The target is a bacterial anthranilate synthase, an enzyme of tryptophan biosynthesis, and the sequence shown may be one domain of it. The site consists mostly of loops, bordered by helix and strand residues, and is addressed by a 69-residue minibinder. All structures and outcomes here are computed, so each binding effect is a prediction rather than a measurement.

Target sequence: MLLMIDNYDSFTYNLVHLFEELGAEVRVFRNDAITVEEAEALAPTQLVISPGPGRPTDAGISVELIRRLGPHVPTLGVCLGHQAIVEAFGGEVGQAKALLHGKASPVEHDGKGVFRGLPIPLEAARYHSLAALQIPEELEVTARTQDGEVMGVRHRKLPIEGVQFHPESVLTPLGPDLARNFLA

Starting binder: QRKPYSEENQQEIVDAKNKIYEKDGIRAGMKVERKPAPDGKSDLLFITDSLLDKDGNLLMQRENYYIEQ

A model of the two together, with the target as the first chain:
């Protein structure tokens, strides 16, 4: 079962639907409606951390859950969830280089993990004022915009990936392919 | 554990966002418009998500849609 932590995002149901259309069994909990211990007891086969408002420190159990499950549970962080991964491993999140209001950007990526077989550049929806500013040694950068904004990370050893953009958006046409790569 | 888009769920999301953004004077909005899908068997839900500053200026807006089956 895919465990999704909902960080009170307006589009969490779009993200749920994205994975359900691919055949995933999704269970959703708000970031303050389940403890880390309860989430571990569910024995999920994947973990997804949703977008949401504010900073990773505003995201309930998200950062702690990434640390506890990420070592052995395939984990995807989306937007705020990507930022929570960065902070979980000692990185820094702060003001993005550009403020974007629901626009797609071309994203250069490494063609690996969730990006397997996807075109370079990938069109991706962006809705963020915050971004990763410092990537810790345990993470590698997997995607960037042309102006250098970090758009994706992958843990060098653990099954953990994050994307700053929104695969659940209609402005990310190949989001389903990215989600399929995560489930594979 | 499904969380369909309802007036109650929308208000919960907006309230949670406002609690986080209150110290910055930012207000959250969420609008859902429901229309029949072309197939006549499902609905299209158009979702507009917004943040406004203390003076009412638009800081961020996201738009998406969802096919409710």
């Amino acid at each position: 079962m895919l465990l999704m932590i909902d960080n009170y995002d307006s589009f969490t149901y779009n993200l749920v639907h994205l994975f359900e259309e691919l055949g995933a069994e999704v269970r959703v909990f708000r970031n303050d409606a389940i403890t880390v211990e309860e989430a571990e007891a569910l024995a999920p086969t994947q973990l997804v951390i949703s977008p949401g408002p504010g900073r990773p420190t505003d995201a309930g159990i998200s950062v702690e859950l990434i640390r506890r499950l990420g070592p052995h549970v395939p984990t995807l962080g989306v937007c705020l969830g990507h930022q929570a991964i960065v902070e979980a491993f000692g990185g820094e999140v702060g003001q993005a280089k550009a403020l974007l209001h629901g626009k797609a950007s071309p994203v250069e990526h490494d063609g690996k993990g969730v990006f397997r077989g996807l075109p370079i550049p990938l069109e991706a929806a962006r809705y963020h004022s915050l971004a990763a500013l410092q990537i810790p040694e345990e993470l590698e950068v997997t995607a960037r915009t042309q102006d250098g904004e970090v758009m994706g990370v992958r843990h060098r050893k653990l099954p953990i990936e994050g994307v700053q953009f929104h695969p659940e958006s209609v402005l990310t046409p190949l989001g389903p392919d990215l989600a399929r790569n995560f489930l594979a | 554990q499904r969380k369909p888009y309802s007036e109650e769920n929308q208000q919960e999301i907006v309230d949670a966002k406002n609690k986080i953004y209150e110290k910055d004077g930012i207000r959250a909005g969420m609008k859902v418009e429901r229309k029949p899908a072309p197939d006549g068997k499902s609905d299209l839900l158009f979702i507009t998500d917004s943040l406004l500053d203390k003076d009412g200026n638009l800081l961020m807006q996201r738009e998406n849609y969802y096919i409710e089956q």

In the starting model, the binder's first helix lies against target Tyr8, Ser10 and Pro53, while its strands cover target Phe11 and reach target Val170. Its N-terminal loop meets target Tyr13 and Asn14. Each step edits the current lead, initially this design, and is compared with it.

Step 1, p.Ile20Lys, is predicted to destabilize the complex greatly. Binder Ile20, in the first helix, rests against target Pro53 and Asp58. Lysine hydrogen-bonds to the Asp58 backbone but leaves the proline, suggesting that a polar bond is a poor exchange for nonpolar packing on that ring. The edit is dropped.

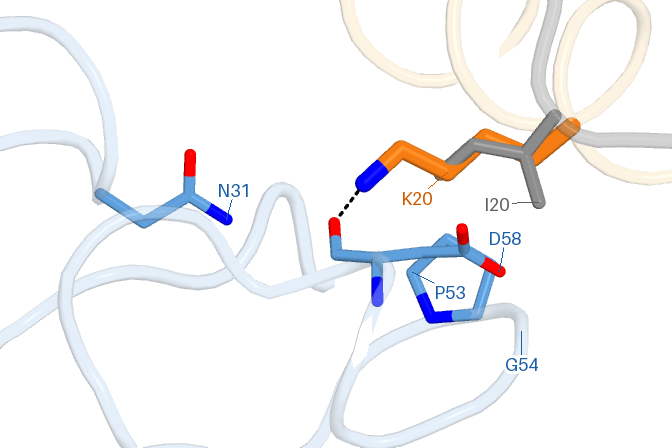
The p.Ile20Lys edit, with the old side chain in gray, the new one in orange, and target Asn31, Pro53, Gly54 and Asp58 in blue. These views use one predicted model apiece and draw its polar contacts as dashes; the discussion ignores those that don't recur across predictions.

In step 2, p.Ala16Glu + p.Asn64His sharply reduces modeled target engagement relative to the current lead. In the helix, binder Glu16 keeps alanine's contact with target Tyr8 but brings a negative charge near target Asp32. In the third strand, binder His64 stays on target Phe11 and bonds to target Asn14, giving up asparagine's hydrogen bonds to the backbone of target Glu168 and Val170. Charge repulsion, the lost bonds or both could be responsible, and neither edit is kept.

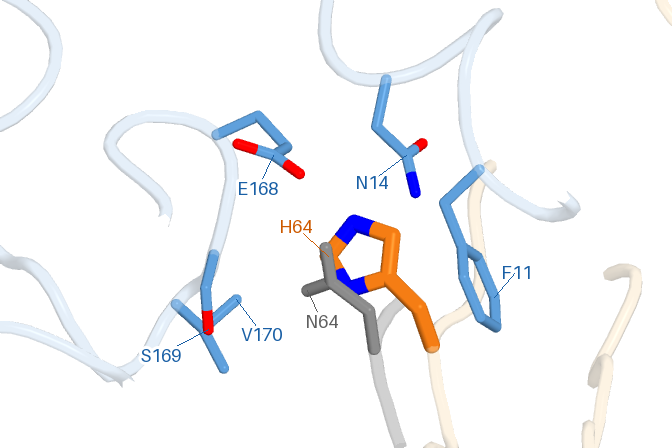
The p.Asn64His edit beside target Phe11, Asn14, Glu168, Ser169 and Val170.

Predicted affinity after step 3, p.Asp49Lys, is much lower. Binder Asp49, in the second strand, hydrogen-bonds to target Ser10 and lies against both that serine and target Phe11. The lysine variant cannot be placed reliably, so its contacts are unknown. A long cation presumably cannot replace a short hydrogen-bond acceptor here, and aspartate stays.

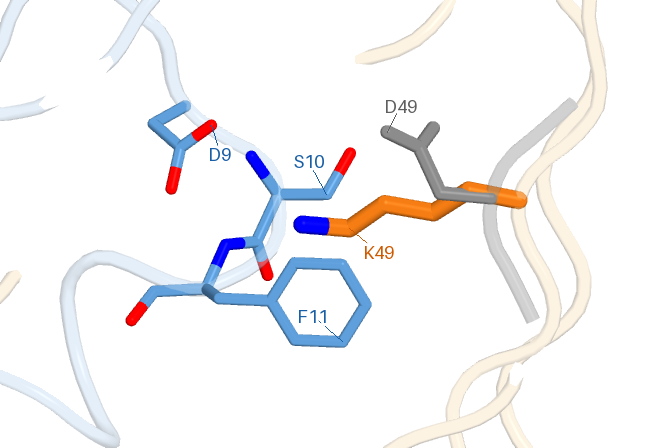
The p.Asp49Lys variant laid onto the earlier design's pose, with target Asp9, Ser10 and Phe11.

Step 4, p.Glu22Ala, stabilizes the modeled complex. Neither side chain at this helix position makes a lasting contact with the target. Elsewhere, binder Asn64 gains packing against target Asn14 as binder Tyr66 loses it, and binder Tyr21 eases away from target Gly54. These shifts do not clearly explain the gain. The variant becomes the current lead.

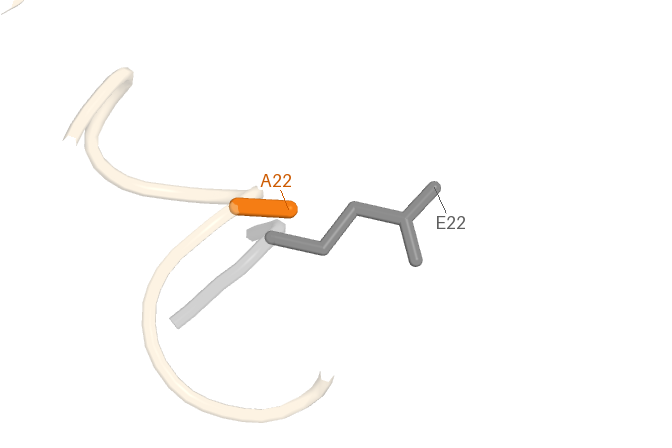
The p.Glu22Ala edit, with no target residue near enough to be drawn.

In step 5, p.Ile20Leu reduces predicted engagement. Leucine touches target Pro53 and Asp58 just as isoleucine does, so the contacts alone do not account for the loss. Isoleucine branches closer to the backbone and may fit this surface more snugly. It is retained.

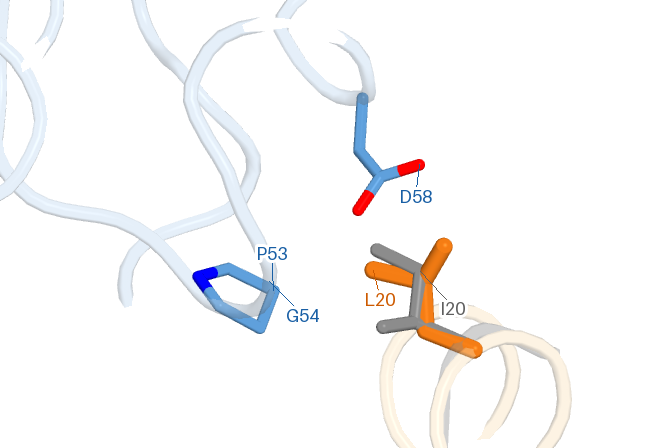
The p.Ile20Leu edit beside target Pro53, Gly54 and Asp58.

Computed affinity after step 6, p.Arg62Lys, is lower. Binder Arg62, in the third strand, forms a salt bridge with target Asp9 and lies against target Phe11 and Tyr127. Lysine preserves these contacts, so positive charge alone appears insufficient. Arginine, whose flat guanidinium group may better suit the aromatic neighbors, stays in place.

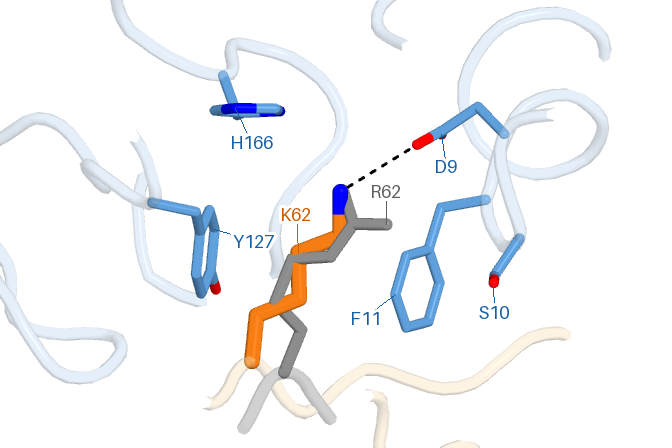
The p.Arg62Lys edit among target Asp9, Phe11, Tyr127 and His166.

Step 7, p.Ile47Leu, is expected to destabilize the complex. Both residues reach target Phe11 from the second strand, but binder Tyr5 loses its hydrogen bond to target Asn14 and binder Ile13 loses touch with target Asp9. Moving the side-chain branch may disturb the surrounding fit, despite new contacts from binder Arg2. The edit is set aside.

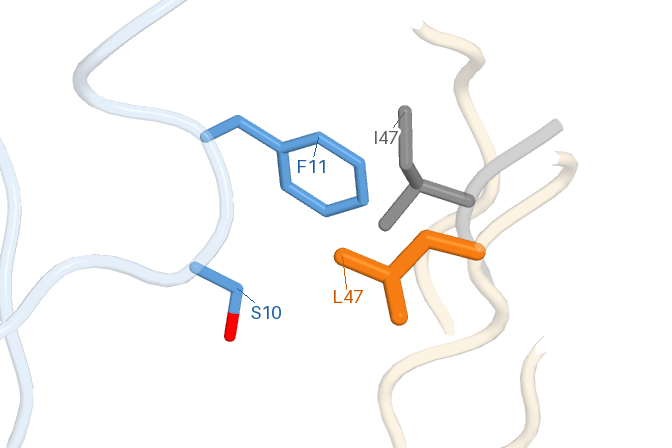
The p.Ile47Leu edit beside target Ser10 and Phe11.

In step 8, p.Tyr5Ser lowers modeled engagement. From the N-terminal loop, binder Tyr5 leans on target Tyr13 and hydrogen-bonds to target Asn14 and the backbone of target Ser10. Serine holds no steady contact, probably because its hydroxyl lacks the reach that the ring provides. Tyrosine is kept.

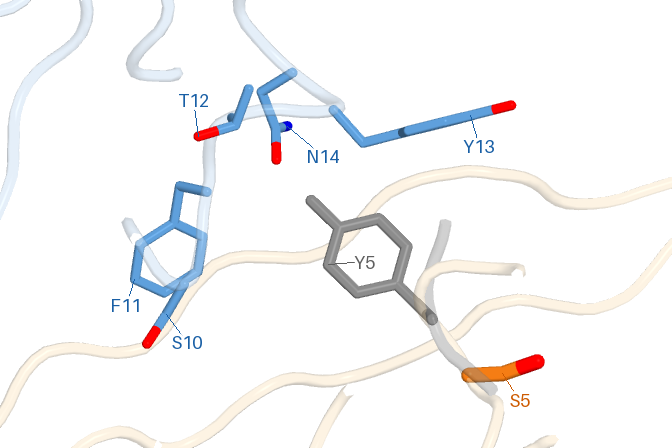
The p.Tyr5Ser edit along target Ser10 through Asn14.

Predicted affinity after step 9, p.Ile20Arg, falls steeply. Arginine retains isoleucine's contacts with target Pro53 and Asp58 and adds a bond to the Asp58 backbone. Losing the proline therefore cannot be the common explanation for lysine and arginine. More likely, a long, charged side chain is costly to confine and strip of water here. The current lead stands.

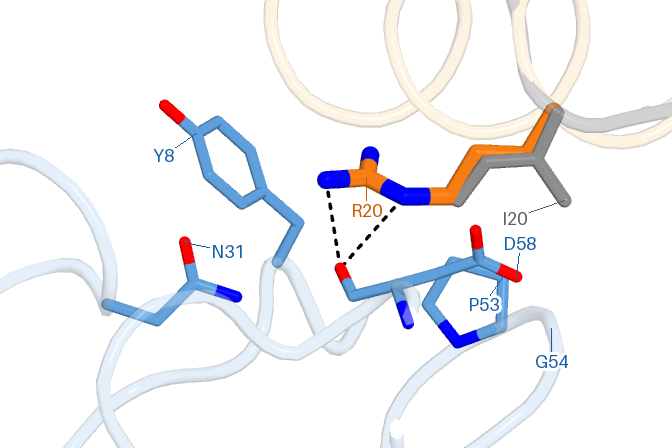
The p.Ile20Arg edit among target Tyr8, Asn31, Pro53 and Asp58.

Step 10, p.Met30Gly + p.Glu63Gln, destabilizes the computed complex. Binder Met30, in the first strand, touches target Ser10, and glycine gives up that contact. Binder position 63, in the third strand, only grazes the target with either residue. Lost packing and a more flexible strand make glycine the likelier cause, but the edits are not tested separately. Both are dropped.

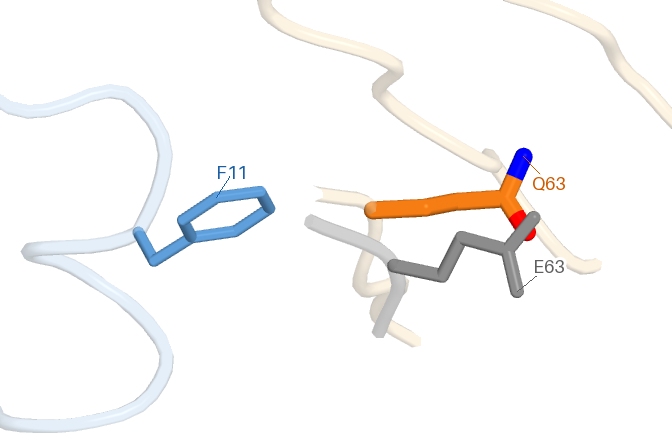
The p.Glu63Gln edit near target Phe11.

In step 11, p.Ile20His + p.Arg62Tyr greatly reduces predicted engagement. The binder shifts on the target, and its His20 meets target Tyr8 and Asp32 instead of Pro53 and Asp58. Binder Tyr62 replaces the salt bridge to target Asp9 with a hydrogen bond and reaches target Pro51 through Pro53, His128 and His166. Meanwhile, binder Tyr5 loses its hold on target Tyr13 and Asn14. The new contacts apparently do not repay those displaced, though neither edit can be singled out, and neither is kept.

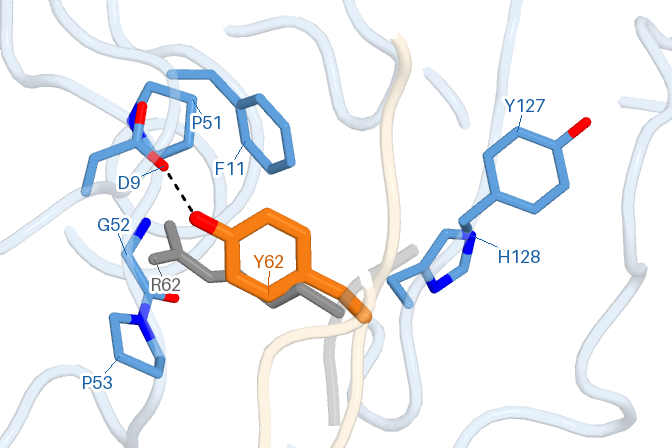
The p.Arg62Tyr edit, with the old binder laid onto the new pose, among target Asp9, Phe11, Pro51 through Pro53, Tyr127 and His128.

Modeled affinity after step 12, p.Ile47Thr, is reduced. Threonine still touches target Phe11 and shares isoleucine's branching at the beta carbon, but it is smaller and carries a hydroxyl. That polar group is probably a poorer partner for the phenyl ring. The edit is not adopted.

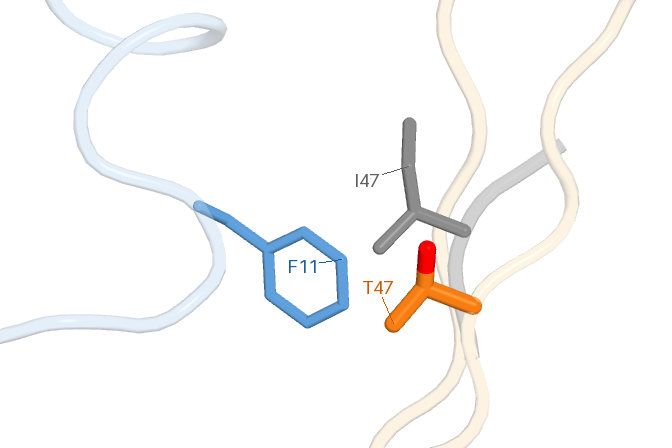
The p.Ile47Thr edit beside target Phe11.

Step 13, p.Tyr21Phe, is predicted to destabilize the complex. The ring at this helix position stays against target Pro53, but removing the hydroxyl eliminates the hydrogen bond to the backbone of target Gly54. Binder Asp49 also loses contact with target Phe11. The hydroxyl plausibly helps fasten the helix to the target loop, and tyrosine remains.

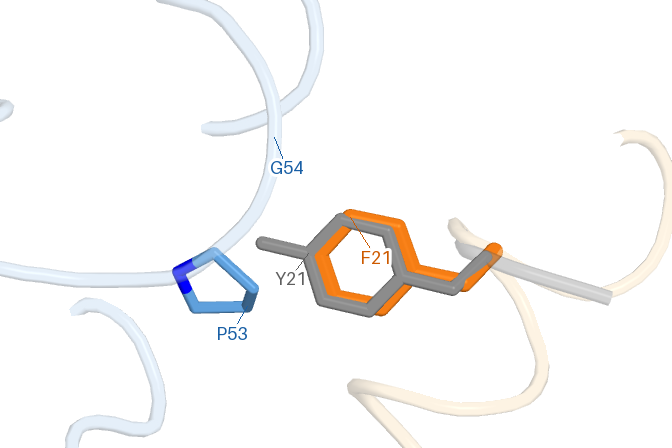
The p.Tyr21Phe edit beside target Pro53 and Gly54.

In step 14, p.Asn64Asp improves computed engagement relative to the current lead. The residue stays on target Phe11, trades packing against target Asn14 for Val170, and moves its hydrogen bond from the backbone of target Glu168 to that of Val170. Nearby, binder Arg62 switches its salt bridge from target Asp9 to Glu168 and gains a hydrogen bond to target His166. The carboxylate may be a better acceptor for the backbone and may also help orient the arginine. The edit is carried forward.

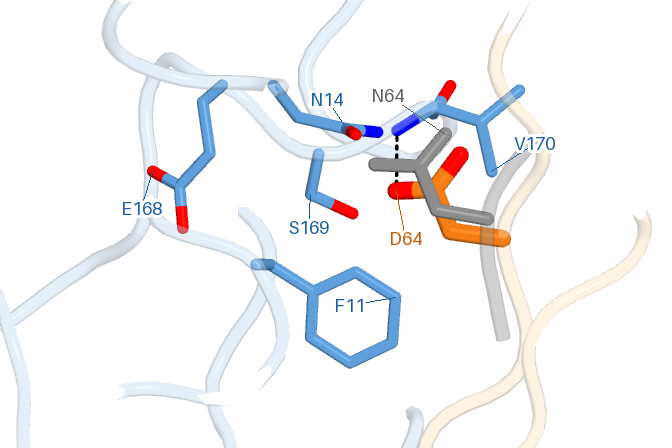
The p.Asn64Asp edit among target Phe11, Asn14, Glu168, Ser169 and Val170.

Predicted affinity after step 15, p.Lys17Gln, is essentially unchanged. Like lysine, glutamine at this helix position bonds to target Ser10 and touches target Pro53. It adds a bond to the backbone of target Tyr8, while binder Ile13 loses contact with target Tyr8 and Asp9. The charge seems dispensable, but with no clear gain the current lead keeps lysine.

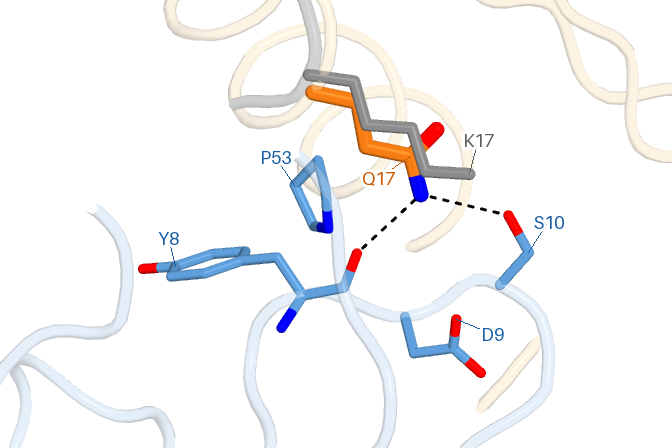
The p.Lys17Gln edit beside target Tyr8, Asp9, Ser10 and Pro53.

Step 16, p.Tyr65Leu, leaves the modeled complex about as stable as before. This third-strand position loses its contact with target Val170 but still bonds to target Asn14 through its own backbone. That bond needs no particular side chain, which may explain the tolerance. Tyrosine is retained.

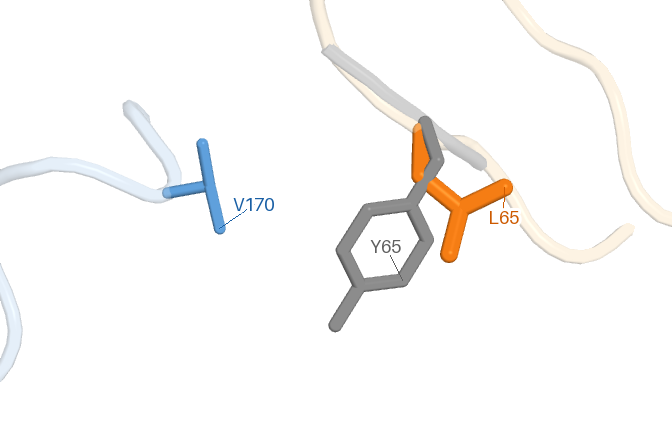
The p.Tyr65Leu edit near target Val170.

In step 17, p.Asp64Ser reduces predicted engagement. Serine still touches target Phe11 and bonds to target Asn14, but it loses aspartate's packing and backbone bond at target Val170. As with histidine earlier, a bond to Asn14 appears not to substitute for one to this loop's backbone. Aspartate stays.

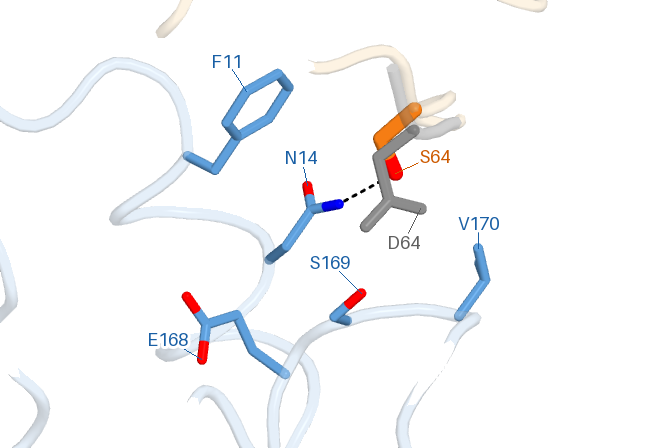
The p.Asp64Ser edit among target Phe11, Asn14, Glu168, Ser169 and Val170.

Computed affinity after step 18, p.Glu12Lys + p.Ile47Val, is improved. In the helix, binder Glu12 forms a salt bridge with target Arg30, whereas lysine only brushes target Tyr8 and Arg30. Binder Val47 keeps the contact with target Phe11 and, like isoleucine, is nonpolar and beta-branched. Elsewhere, binder Tyr5 regains a bond to the backbone of target Ser10, and binder Arg2 moves away from the like charge of target Arg30. These shifts may outweigh the lost bridge, but neither edit can be credited alone. Both are carried forward.

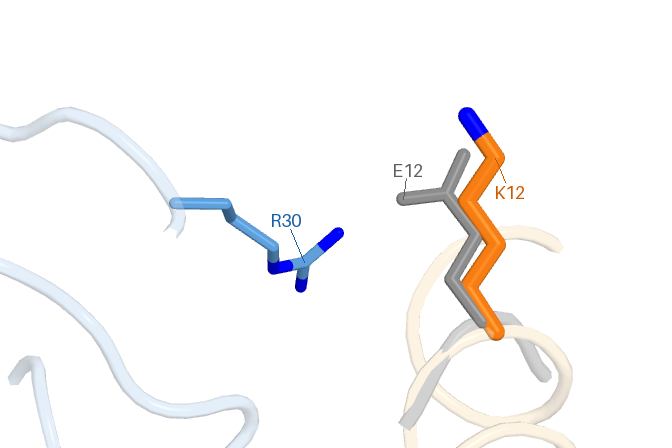
The p.Glu12Lys edit near target Arg30.

The best design overall is p.Glu12Lys + p.Glu22Ala + p.Ile47Val + p.Asn64Asp. It is predicted to bind far better than the starting design, and its interface is modeled with confidence.

Final binder: QRKPYSEENQQKIVDAKNKIYAKDGIRAGMKVERKPAPDGKSDLLFVTDSLLDKDGNLLMQREDYYIEQ

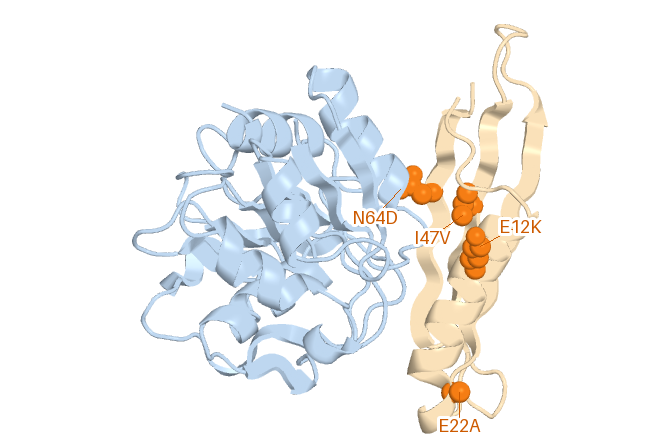
The whole final complex, with the target in pale blue, the binder in pale orange and the side chains that differ from the start as orange spheres.

Around target Phe11, the predictions favor a nonpolar, beta-branched residue at binder position 47 and aspartate at 49, where it bonds to target Ser10. They favor arginine at binder position 62, against target Phe11, Tyr127 and Glu168, and aspartate at 64 for the backbone of target Val170. At target Pro53 and Gly54, the preferred binder residues are Ile20 for packing and Tyr21 for its ring and hydroxyl. Binder Tyr5 is favored for its reach to target Ser10, and Met30 may also contribute there. Alanine is preferred to glutamate at binder position 22 without an evident contact, while positions 17 and 65 tolerate the replacements tried.

The predictions weigh most heavily against long, positively charged side chains at binder positions 20 and 49. They also disfavor serine at 5 or 64, and several seemingly conservative edits: leucine at 20 or 47, threonine at 47, phenylalanine at 21 and lysine at 62.